# Editing a minibinder against a bacterial ferredoxin

The target, a bacterial ferredoxin: MTYIVTEYCEKCKYTDCVEVCPVEAFHEGPEMLYINPETCIDCNACVEECPVEAIYADVDVPEKWEHYTQLNADKCDEYPVIIESKDPLPTARTLEEIQSSGV

The starting design, a 92-residue minibinder: SKPRRRAIRLEIKRMFLEAMAAIENGDDPKYVYNLIFDILEYLKEKGPKDKEAVHFARSAIYHILEKLKEKGMYDEEKAREVRRRLREFDNQ

Predicted complex (target, then binder):
Amino acid sequence: MTYIVTEYCEKCKYTDCVEVCPVEAFHEGPEMLYINPETCIDCNACVEECPVEAIYADVDVPEKWEHYTQLNADKCDEYPVIIESKDPLPTARTLEEIQSSGV
Amino acid sequence: SKPRRRAIRLEIKRMFLEAMAAIENGDDPKYVYNLIFDILEYLKEKGPKDKEAVHFARSAIYHILEKLKEKGMYDEEKAREVRRRLREFDNQ
């Protein structure tokens, strides 16, 4: 079992989740974060920290986002670990903005 | 509350990181088990009925136990006591 970062993180890259991760499971891509499934210890701490609700346990992920499971596993190896939070991207939207746009 | 849950998790994270460093440094396994018991006592004092804090602590402690086993530092008697104490939170 693991946790996965899904679509709502794209172009936002809120990093509140990084602060509570007890292991260094988060990797920073240019447009979103990825969770390394081999590092994740399944503690659930990151889920409520994400302002845009982008993070799910893999067993809870909506069907439309199931491909993010493999995407997190593949992409985390391409990017460096992030252990401290940063400002979100200038393109970041709030959850309300994302949901109202239908994307 | 969310700020309270965050504070509890950050303190448990601090003890977890100390335990992991001790394992990597090859410190006495007794010291690592004492840190696990410190996590359990902290949880008992701060959030014994907080299911998210208990879940976080359980995940952290099992990871420490797995690492102890990988490093040949596993003590079956102590690990059994750790599991017993974790089960006490299930009865809250």
């Amino acid at each position: 079992m693991t946790y996965i970062v899904t679509e709502y993180c794209e172009k936002c890259k809120y990093t509140d989740c990084v602060e509570v991760c007890p292991v260094e499971a988060f990797h920073e891509g240019p447009e979103m974060l990825y969770i390394n499934p081999e590092t994740c210890i399944d503690c659930n701490a990151c889920v409520e920290e994400c302002p845009v609700e982008a993070i799910y346990a893999d067993v809870d992920v909506p069907e439309k986002w199931e491909h993010y499971t493999q995407l997190n596993a593949d992409k985390c190896d391409e990017y460096p670990v992030i252990i401290e939070s940063k400002d979100p991207l200038p393109t970041a939207r709030t959850l309300e903005e994302i949901q109202s746009s239908g994307v | 509350s969310k700020p309270r849950r965050r504070a509890i998790r950050l303190e448990i994270k601090r003890m977890f990181l100390e335990a992991m460093a001790a394992i990597e440094n090859g410190d006495d396994p007794k010291y690592v088990y004492n840190l696990i018991f410190d996590i359990l006592e902290y949880l008992k004092e701060k959030g014994p009925k907080d299911k998210e804090a208990v879940h976080f602590a359980r995940s952290a402690i099992y990871h420490i136990l797995e690492k102890l086993k990988e490093k040949g530092m596993y003590d079956e008697e102590k690990a059994r006591e750790v599991r017993r104490r974790l089960r006490e939170f299930d009865n809250q």

The site on the target combines helices and loops. The helices supply Val20 and four acidic residues: Asp16, Glu19, Glu48 and Glu49. Two loop stretches, Cys21 to Val23 and Ile41 to Ala45, add a largely nonpolar surface that also carries Asp42. The binder faces this site with its first and third helices.

Every structure and outcome here is a computed prediction, with no binding measurement behind it. Each variant makes one edit to the incumbent, the best design so far, and is compared with it.

## 1. Phe56→Tyr

Q: Would Phe56→Tyr be a step backward for this binder?

A: No, it is a predicted step forward. On helix 3, Phe56 rests against target Pro22, Cys43 and Ala45. Tyrosine keeps that packing and adds a hydrogen bond to the backbone of target Val20, which may be what helps in this starting design. Tyr56 is carried forward.

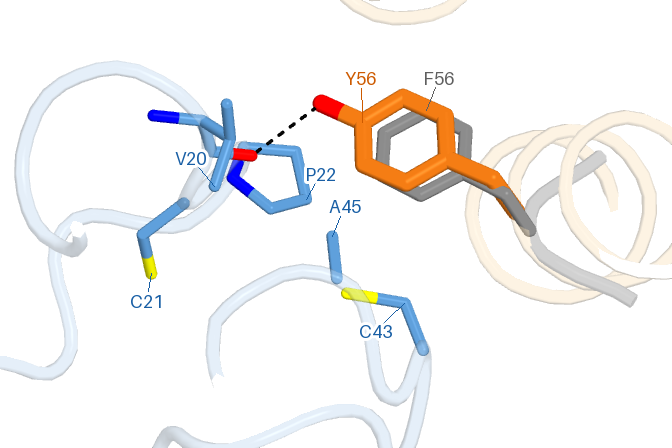
Phe56→Tyr, with the old side chain in gray, the new one in orange and target Val20, Cys21, Pro22, Cys43 and Ala45 in blue. The close-ups each come from a single predicted structure, whose polar contacts are dashed; the description keeps to bonds found in a majority of the models.

## 2. Ser59→Asp

Q: Does Ser59→Asp raise, lower or preserve binding?

A: It lowers predicted binding sharply. Ser59, on helix 3, lies against target Ile41 and Cys43. The variant cannot be placed on the target reliably, so its contacts are unknown. A carboxylate may be unwelcome beside these nonpolar residues and the target's acidic Asp42.

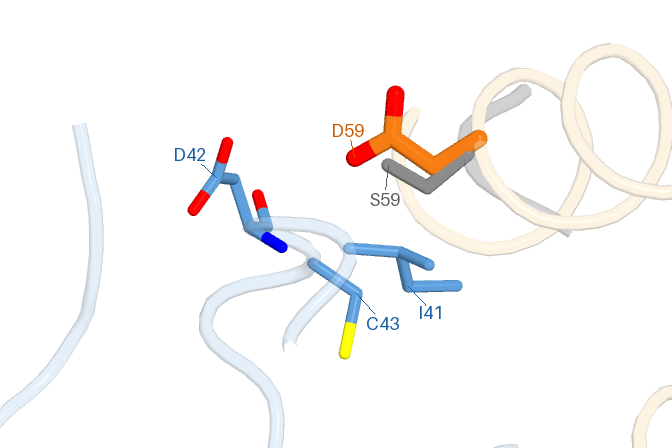
Ser59→Asp beside target Ile41, Asp42 and Cys43.

## 3. Tyr56→Gln

Q: Is Tyr56→Gln positive, negative or null for affinity?

A: Strongly negative, by prediction. Glutamine still meets target Ala45 but gives up Pro22, Cys43 and the hydrogen bond to Val20. Other contacts shift too, with binder Lys2 losing its hydrogen bond to target Glu48. A flexible polar chain seems a poor substitute for a broad ring.

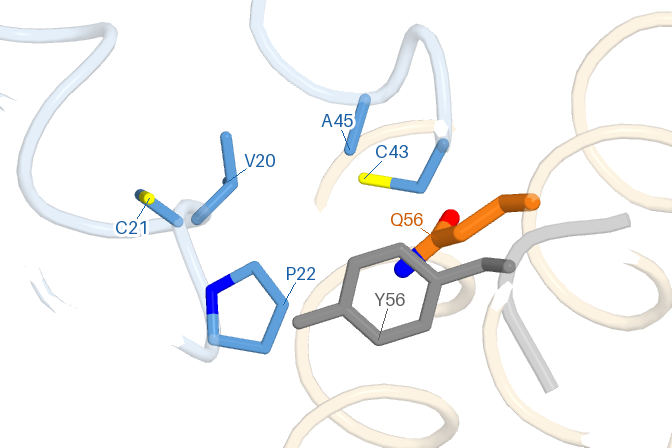
Tyr56→Gln among target Val20, Pro22, Cys43 and Ala45.

## 4. Arg5→Asn

Q: Would the Arg5→Asn variant bind better or worse than the incumbent?

A: Far worse, as modelled. Arg5, on helix 1, forms a salt bridge with target Glu48, whereas the short, neutral asparagine finds no lasting partner. Binder Lys2 also slips off target Glu49. The loss of charge and reach is the likely cause.

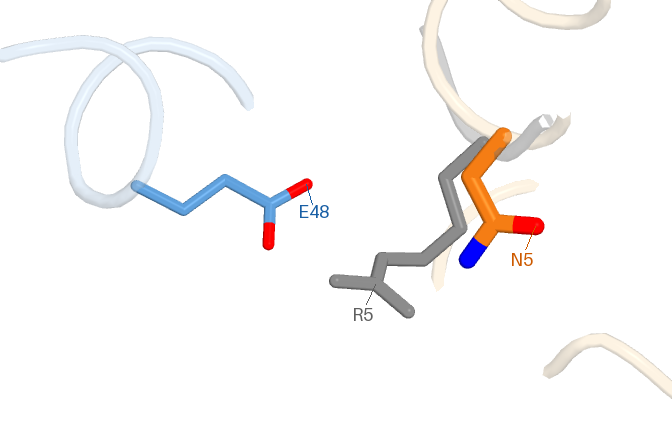
Arg5→Asn with target Glu48.

## 5. Phe16→Tyr

Q: So if I introduce Phe16→Tyr, does binding go down?

A: Yes, predicted binding drops. From helix 1, Phe16 covers target Pro22 and Val23, while tyrosine keeps only Pro22. The added hydroxyl gains no hydrogen bond to the target here and may fit this nonpolar patch poorly.

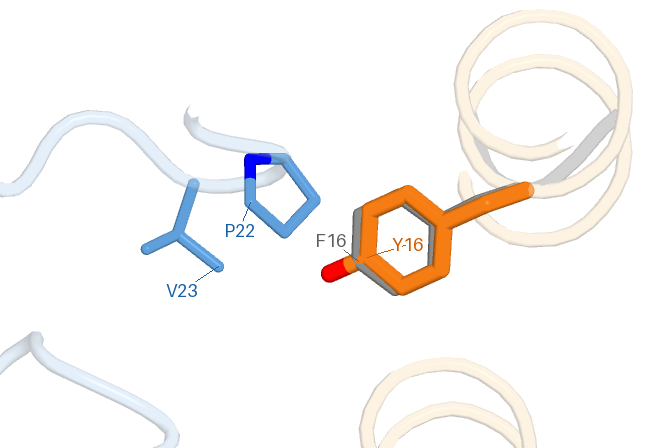
Phe16→Tyr next to target Pro22 and Val23.

## 6. His55→Glu

Q: Would His55→Glu set this binder back?

A: Yes, binding is expected to worsen. His55, on helix 3, hydrogen-bonds to the backbone of target Asp42 and leans on Cys43. Glutamate holds neither contact. It normally cannot donate a hydrogen bond, and the acidic target probably repels it.

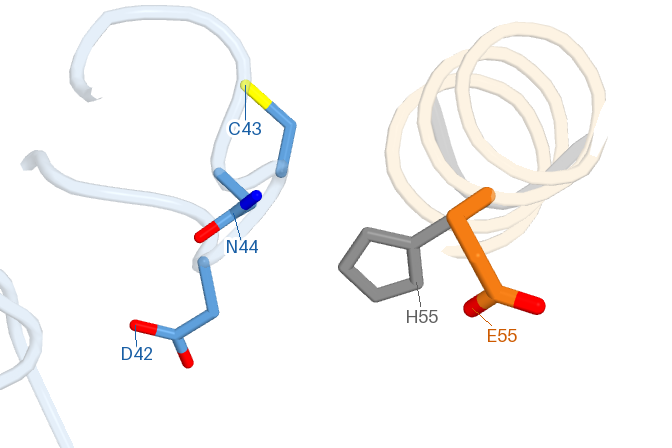
His55→Glu near target Asp42, Cys43 and Asn44.

## 7. Ala60→Val

Q: Is binding raised, lowered or preserved by Ala60→Val?

A: Raised, according to the prediction. Ala60, on helix 3, only grazes target Ile41. Valine's two extra methyl groups let it settle against target Pro22, plausibly filling space that alanine leaves empty. Val60 joins Tyr56 in the incumbent.

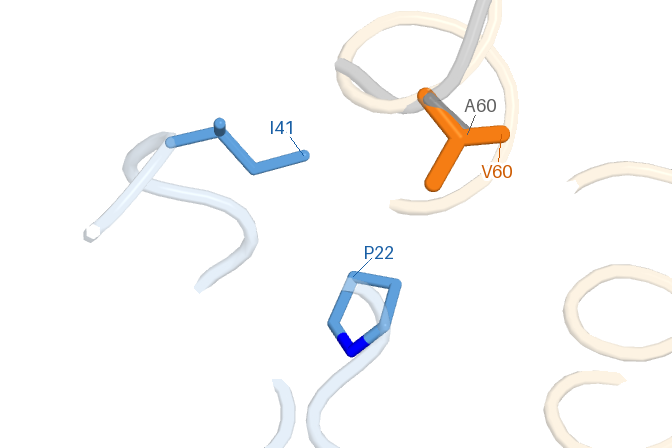
Ala60→Val with target Pro22 and Ile41.

## 8. Arg6→Asn

Q: How does Arg6→Asn rate for affinity: positive, negative or null?

A: Negative, by a large computed margin. Arg6, on helix 1, forms a salt bridge with target Glu49, lies against Glu19 and hydrogen-bonds to the backbone of Asp16. Asparagine manages only a hydrogen bond to target Glu49, apparently too little to replace a long, charged side chain.

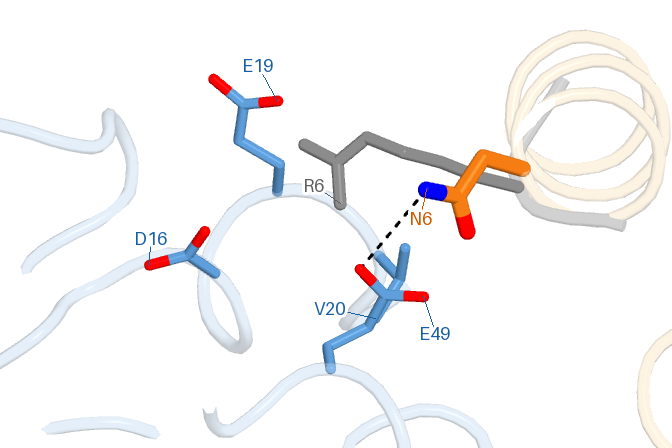
Arg6→Asn among target Asp16, Glu19, Val20 and Glu49.

## 9. Val60→Gln

Q: Would the Val60→Gln variant bind better or worse than the incumbent?

A: Neither; the prediction is about the same. Glutamine also reaches target Pro22, suggesting that this contact matters more than a purely nonpolar side chain. Elsewhere, binder Arg9 gains packing against target Glu48, while binder Leu10 leaves target Val20. Val60 stays.

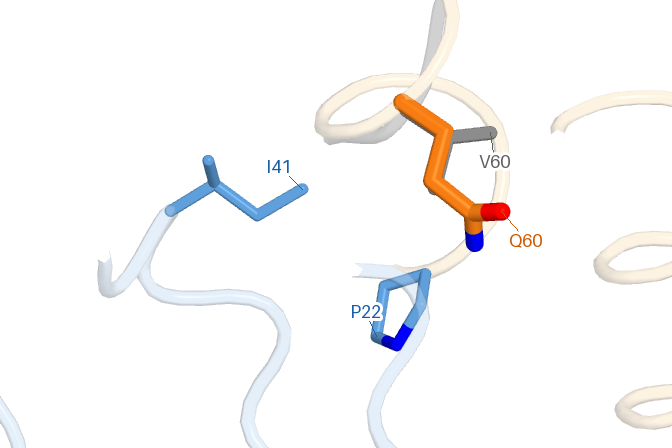
Val60→Gln beside target Pro22 and Ile41.

## 10. Lys2→Arg

Q: If I introduce Lys2→Arg, does binding fall?

A: No, modelled binding holds steady. At the start of helix 1, Lys2 touches target Glu48 and Glu49 and hydrogen-bonds to the Glu48 backbone. Arginine retains only the packing against Glu48, so the other contacts appear dispensable. The incumbent keeps Lys2.

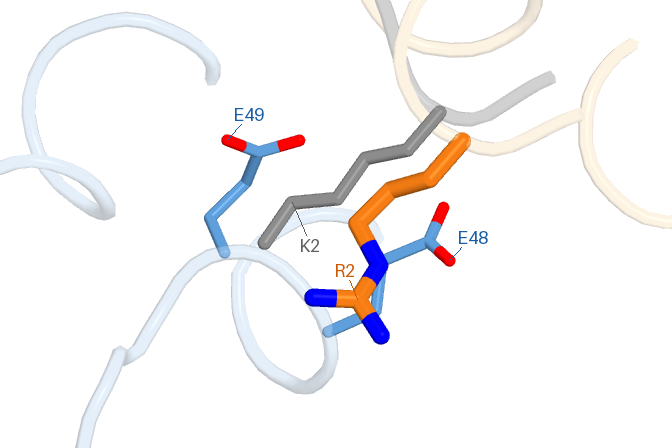
Lys2→Arg with target Glu48 and Glu49.

## 11. Tyr56→Phe

Q: Would Tyr56→Phe be a step backward?

A: No, the prediction is more like standing still. The hydrogen bond to target Val20 disappears, but the ring remains against Pro22, Cys43 and Ala45. Tyrosine's advantage in variant 1 does not show now that binder Val60 is present, and the contacts do not explain why. The ring seems more important than its hydroxyl. Tyr56 stays.

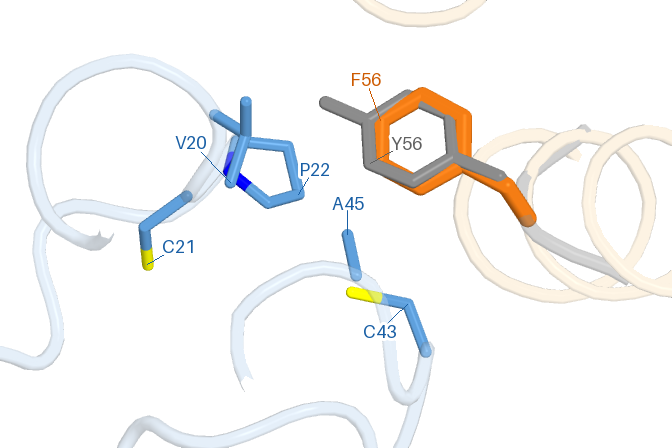
Tyr56→Phe among target Val20, Pro22, Cys43 and Ala45.

## 12. His63→Tyr

Q: Does His63→Tyr raise, lower or preserve binding?

A: It preserves predicted binding. His63, further along helix 3, sits against target Ile41. The larger tyrosine reaches target Val23 as well, but the added contact brings no clear benefit, and His63 remains.

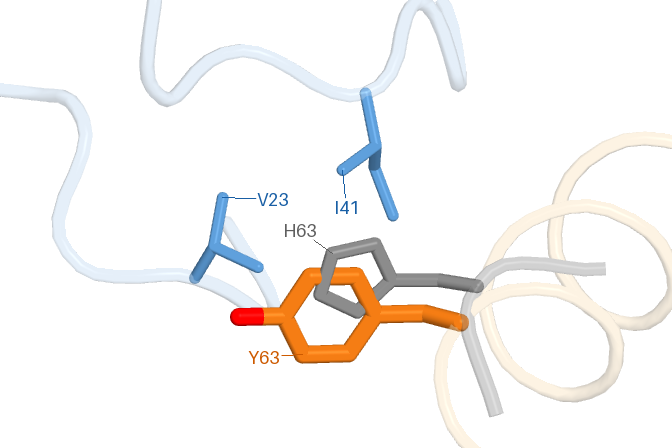
His63→Tyr near target Val23 and Ile41.

## 13. Tyr56→Ile

Q: Is Tyr56→Ile positive, negative or null for affinity?

A: Heavily negative in the prediction. Isoleucine keeps target Cys43 and Ala45 but loses Pro22 and the bond to Val20. New contacts from binder Arg5 and Arg9 do not compensate. Being hydrophobic is apparently not enough at this position, where only the rings have spanned both target loops.

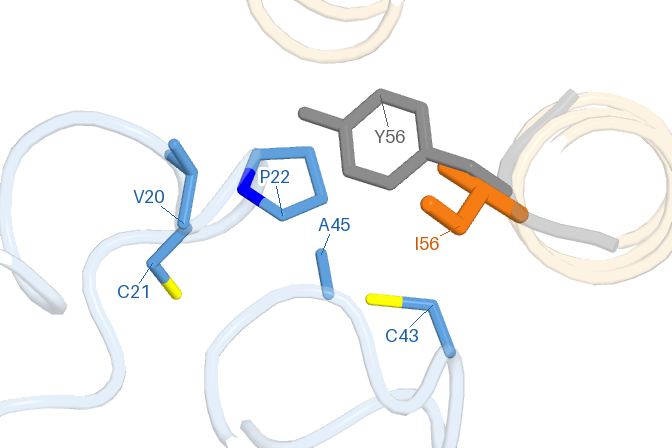
Tyr56→Ile with target Val20, Pro22, Cys43 and Ala45.

## 14. Val60→Ser

Q: Would the Val60→Ser variant bind better or worse than the incumbent?

A: Worse, as computed. Valine sits against target Pro22, whereas serine merely brushes Pro22 and Ile41. Since polar glutamine is tolerated, the likelier problem is that serine, like alanine, is too small.

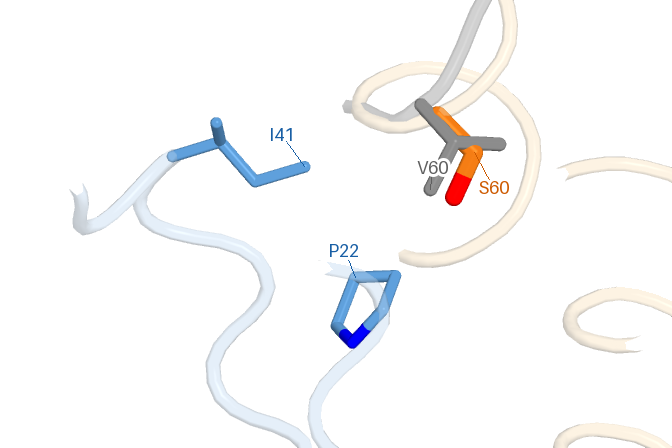
Val60→Ser next to target Pro22 and Ile41.

## 15. Lys2→Tyr

Q: So if I introduce Lys2→Tyr, does binding go down?

A: No, it is predicted to hold steady. Tyrosine only skims target Glu48, giving up lysine's backbone hydrogen bond there and its contact with target Glu49. Even the positive charge seems optional at this position. The incumbent is unchanged.

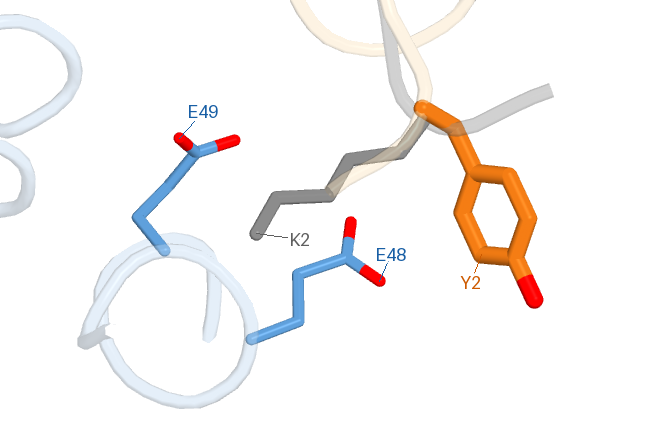
Lys2→Tyr beside target Glu48 and Glu49.

## 16. Glu52→Lys

Q: Would Glu52→Lys be a step backward for this binder?

A: No, it is modelled as a step forward. Glu52, on helix 3, puts a negative charge close to target Glu48, and lysine forms a salt bridge with that same residue. Turning repulsion into attraction probably explains the gain, which comes even though binder Lys2 loses touch with target Glu49. Lys52 is carried forward.

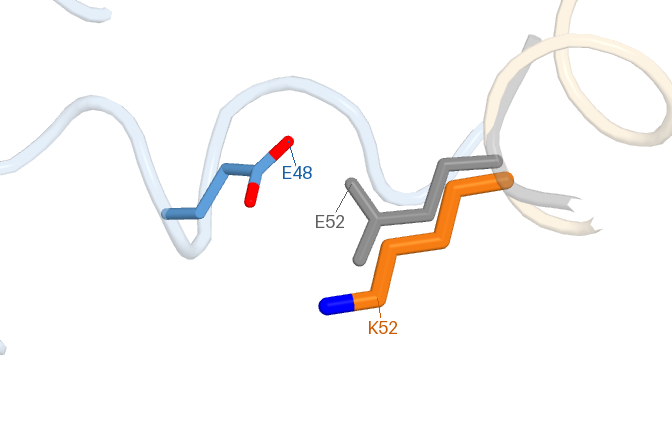
Glu52→Lys with target Glu48.

## 17. Ser59→Val

Q: Is binding raised, lowered or preserved by Ser59→Val?

A: Preserved, by prediction. In this incumbent, Ser59 contacts only target Cys43. Valine adds target Ile41 and Asp42, and binder Arg6 picks up target Val20. The position seems to accept a small neutral side chain without rewarding extra packing. Ser59 stays.

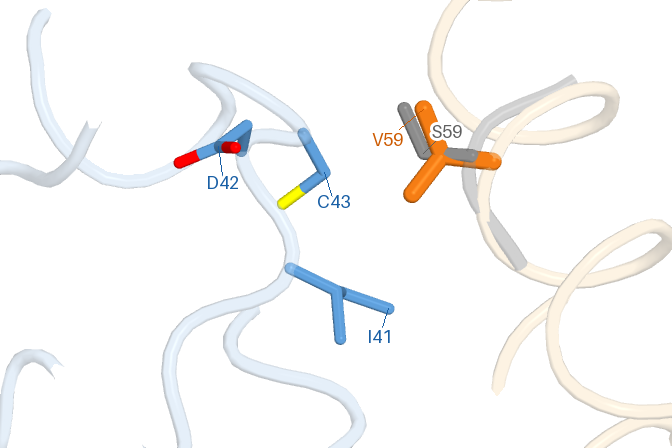
Ser59→Val near target Ile41, Asp42 and Cys43.

## 18. His55→Arg

Q: How does His55→Arg rate for affinity: positive, negative or null?

A: Null is the expectation. Arginine keeps histidine's hydrogen bond to the backbone of target Asp42 and its contact with Cys43. It also hydrogen-bonds to target Tyr3 and meets Asn44, while binder Arg6 gains target Val20. The shared contacts, which glutamate loses, may be the ones that count. His55 stays.

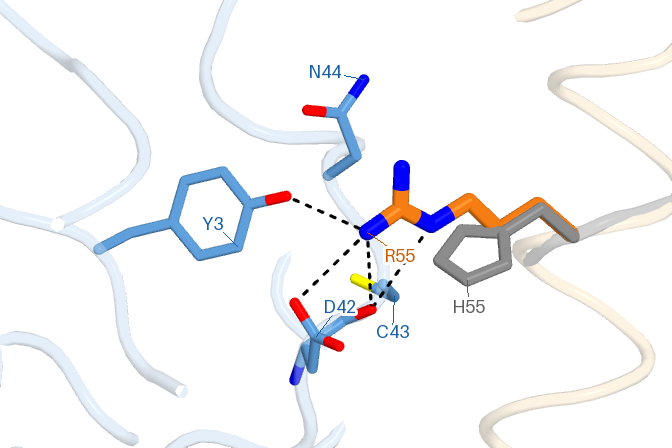
His55→Arg among target Tyr3, Asp42, Cys43 and Asn44.

## What this target wants from a binder

The best design overall carries Phe56→Tyr, Ala60→Val and Glu52→Lys. It is predicted to bind far better than the start, and its interface is modelled with confidence.

Its sequence: SKPRRRAIRLEIKRMFLEAMAAIENGDDPKYVYNLIFDILEYLKEKGPKDKKAVHYARSVIYHILEKLKEKGMYDEEKAREVRRRLREFDNQ

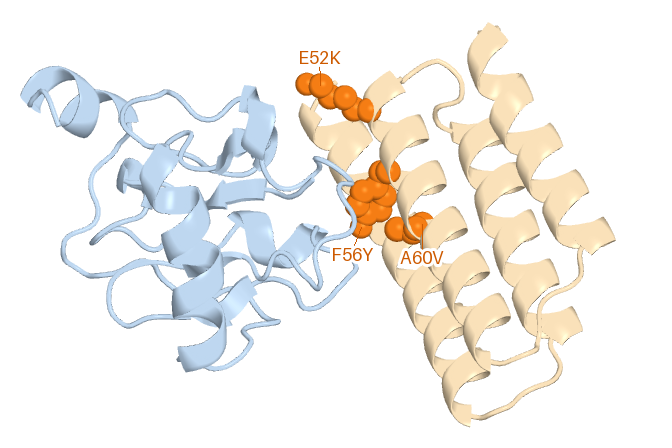
The final complex, with the target in pale blue, the binder in pale orange and the side chains that differ from the start as orange spheres.

Opposite the target's acidic residues, the predictions favor long, positively charged side chains. Binder Arg5 and Lys52 pair with target Glu48, and binder Arg6 with target Glu49. Binder Arg9, Leu10 and Lys13 also contact the target, though no variant tests them.

Around target Pro22, the predictions favor close packing. That means a tyrosine or phenylalanine ring at binder position 56 to span both loops, phenylalanine over tyrosine at 16, and enough reach at 60, as valine or glutamine provides. Along the target's Ile41 to Cys43 stretch, they favor a hydrogen-bond donor such as histidine or arginine at binder position 55 and a small neutral residue at 59. Binder positions 2 and 63 tolerate the substitutions tried.

The predictions argue against acidic side chains at binder positions 52, 55 and 59, against residues as small as alanine or serine at 60, against short neutral replacements for Arg5 or Arg6, and against giving up the ring at 56.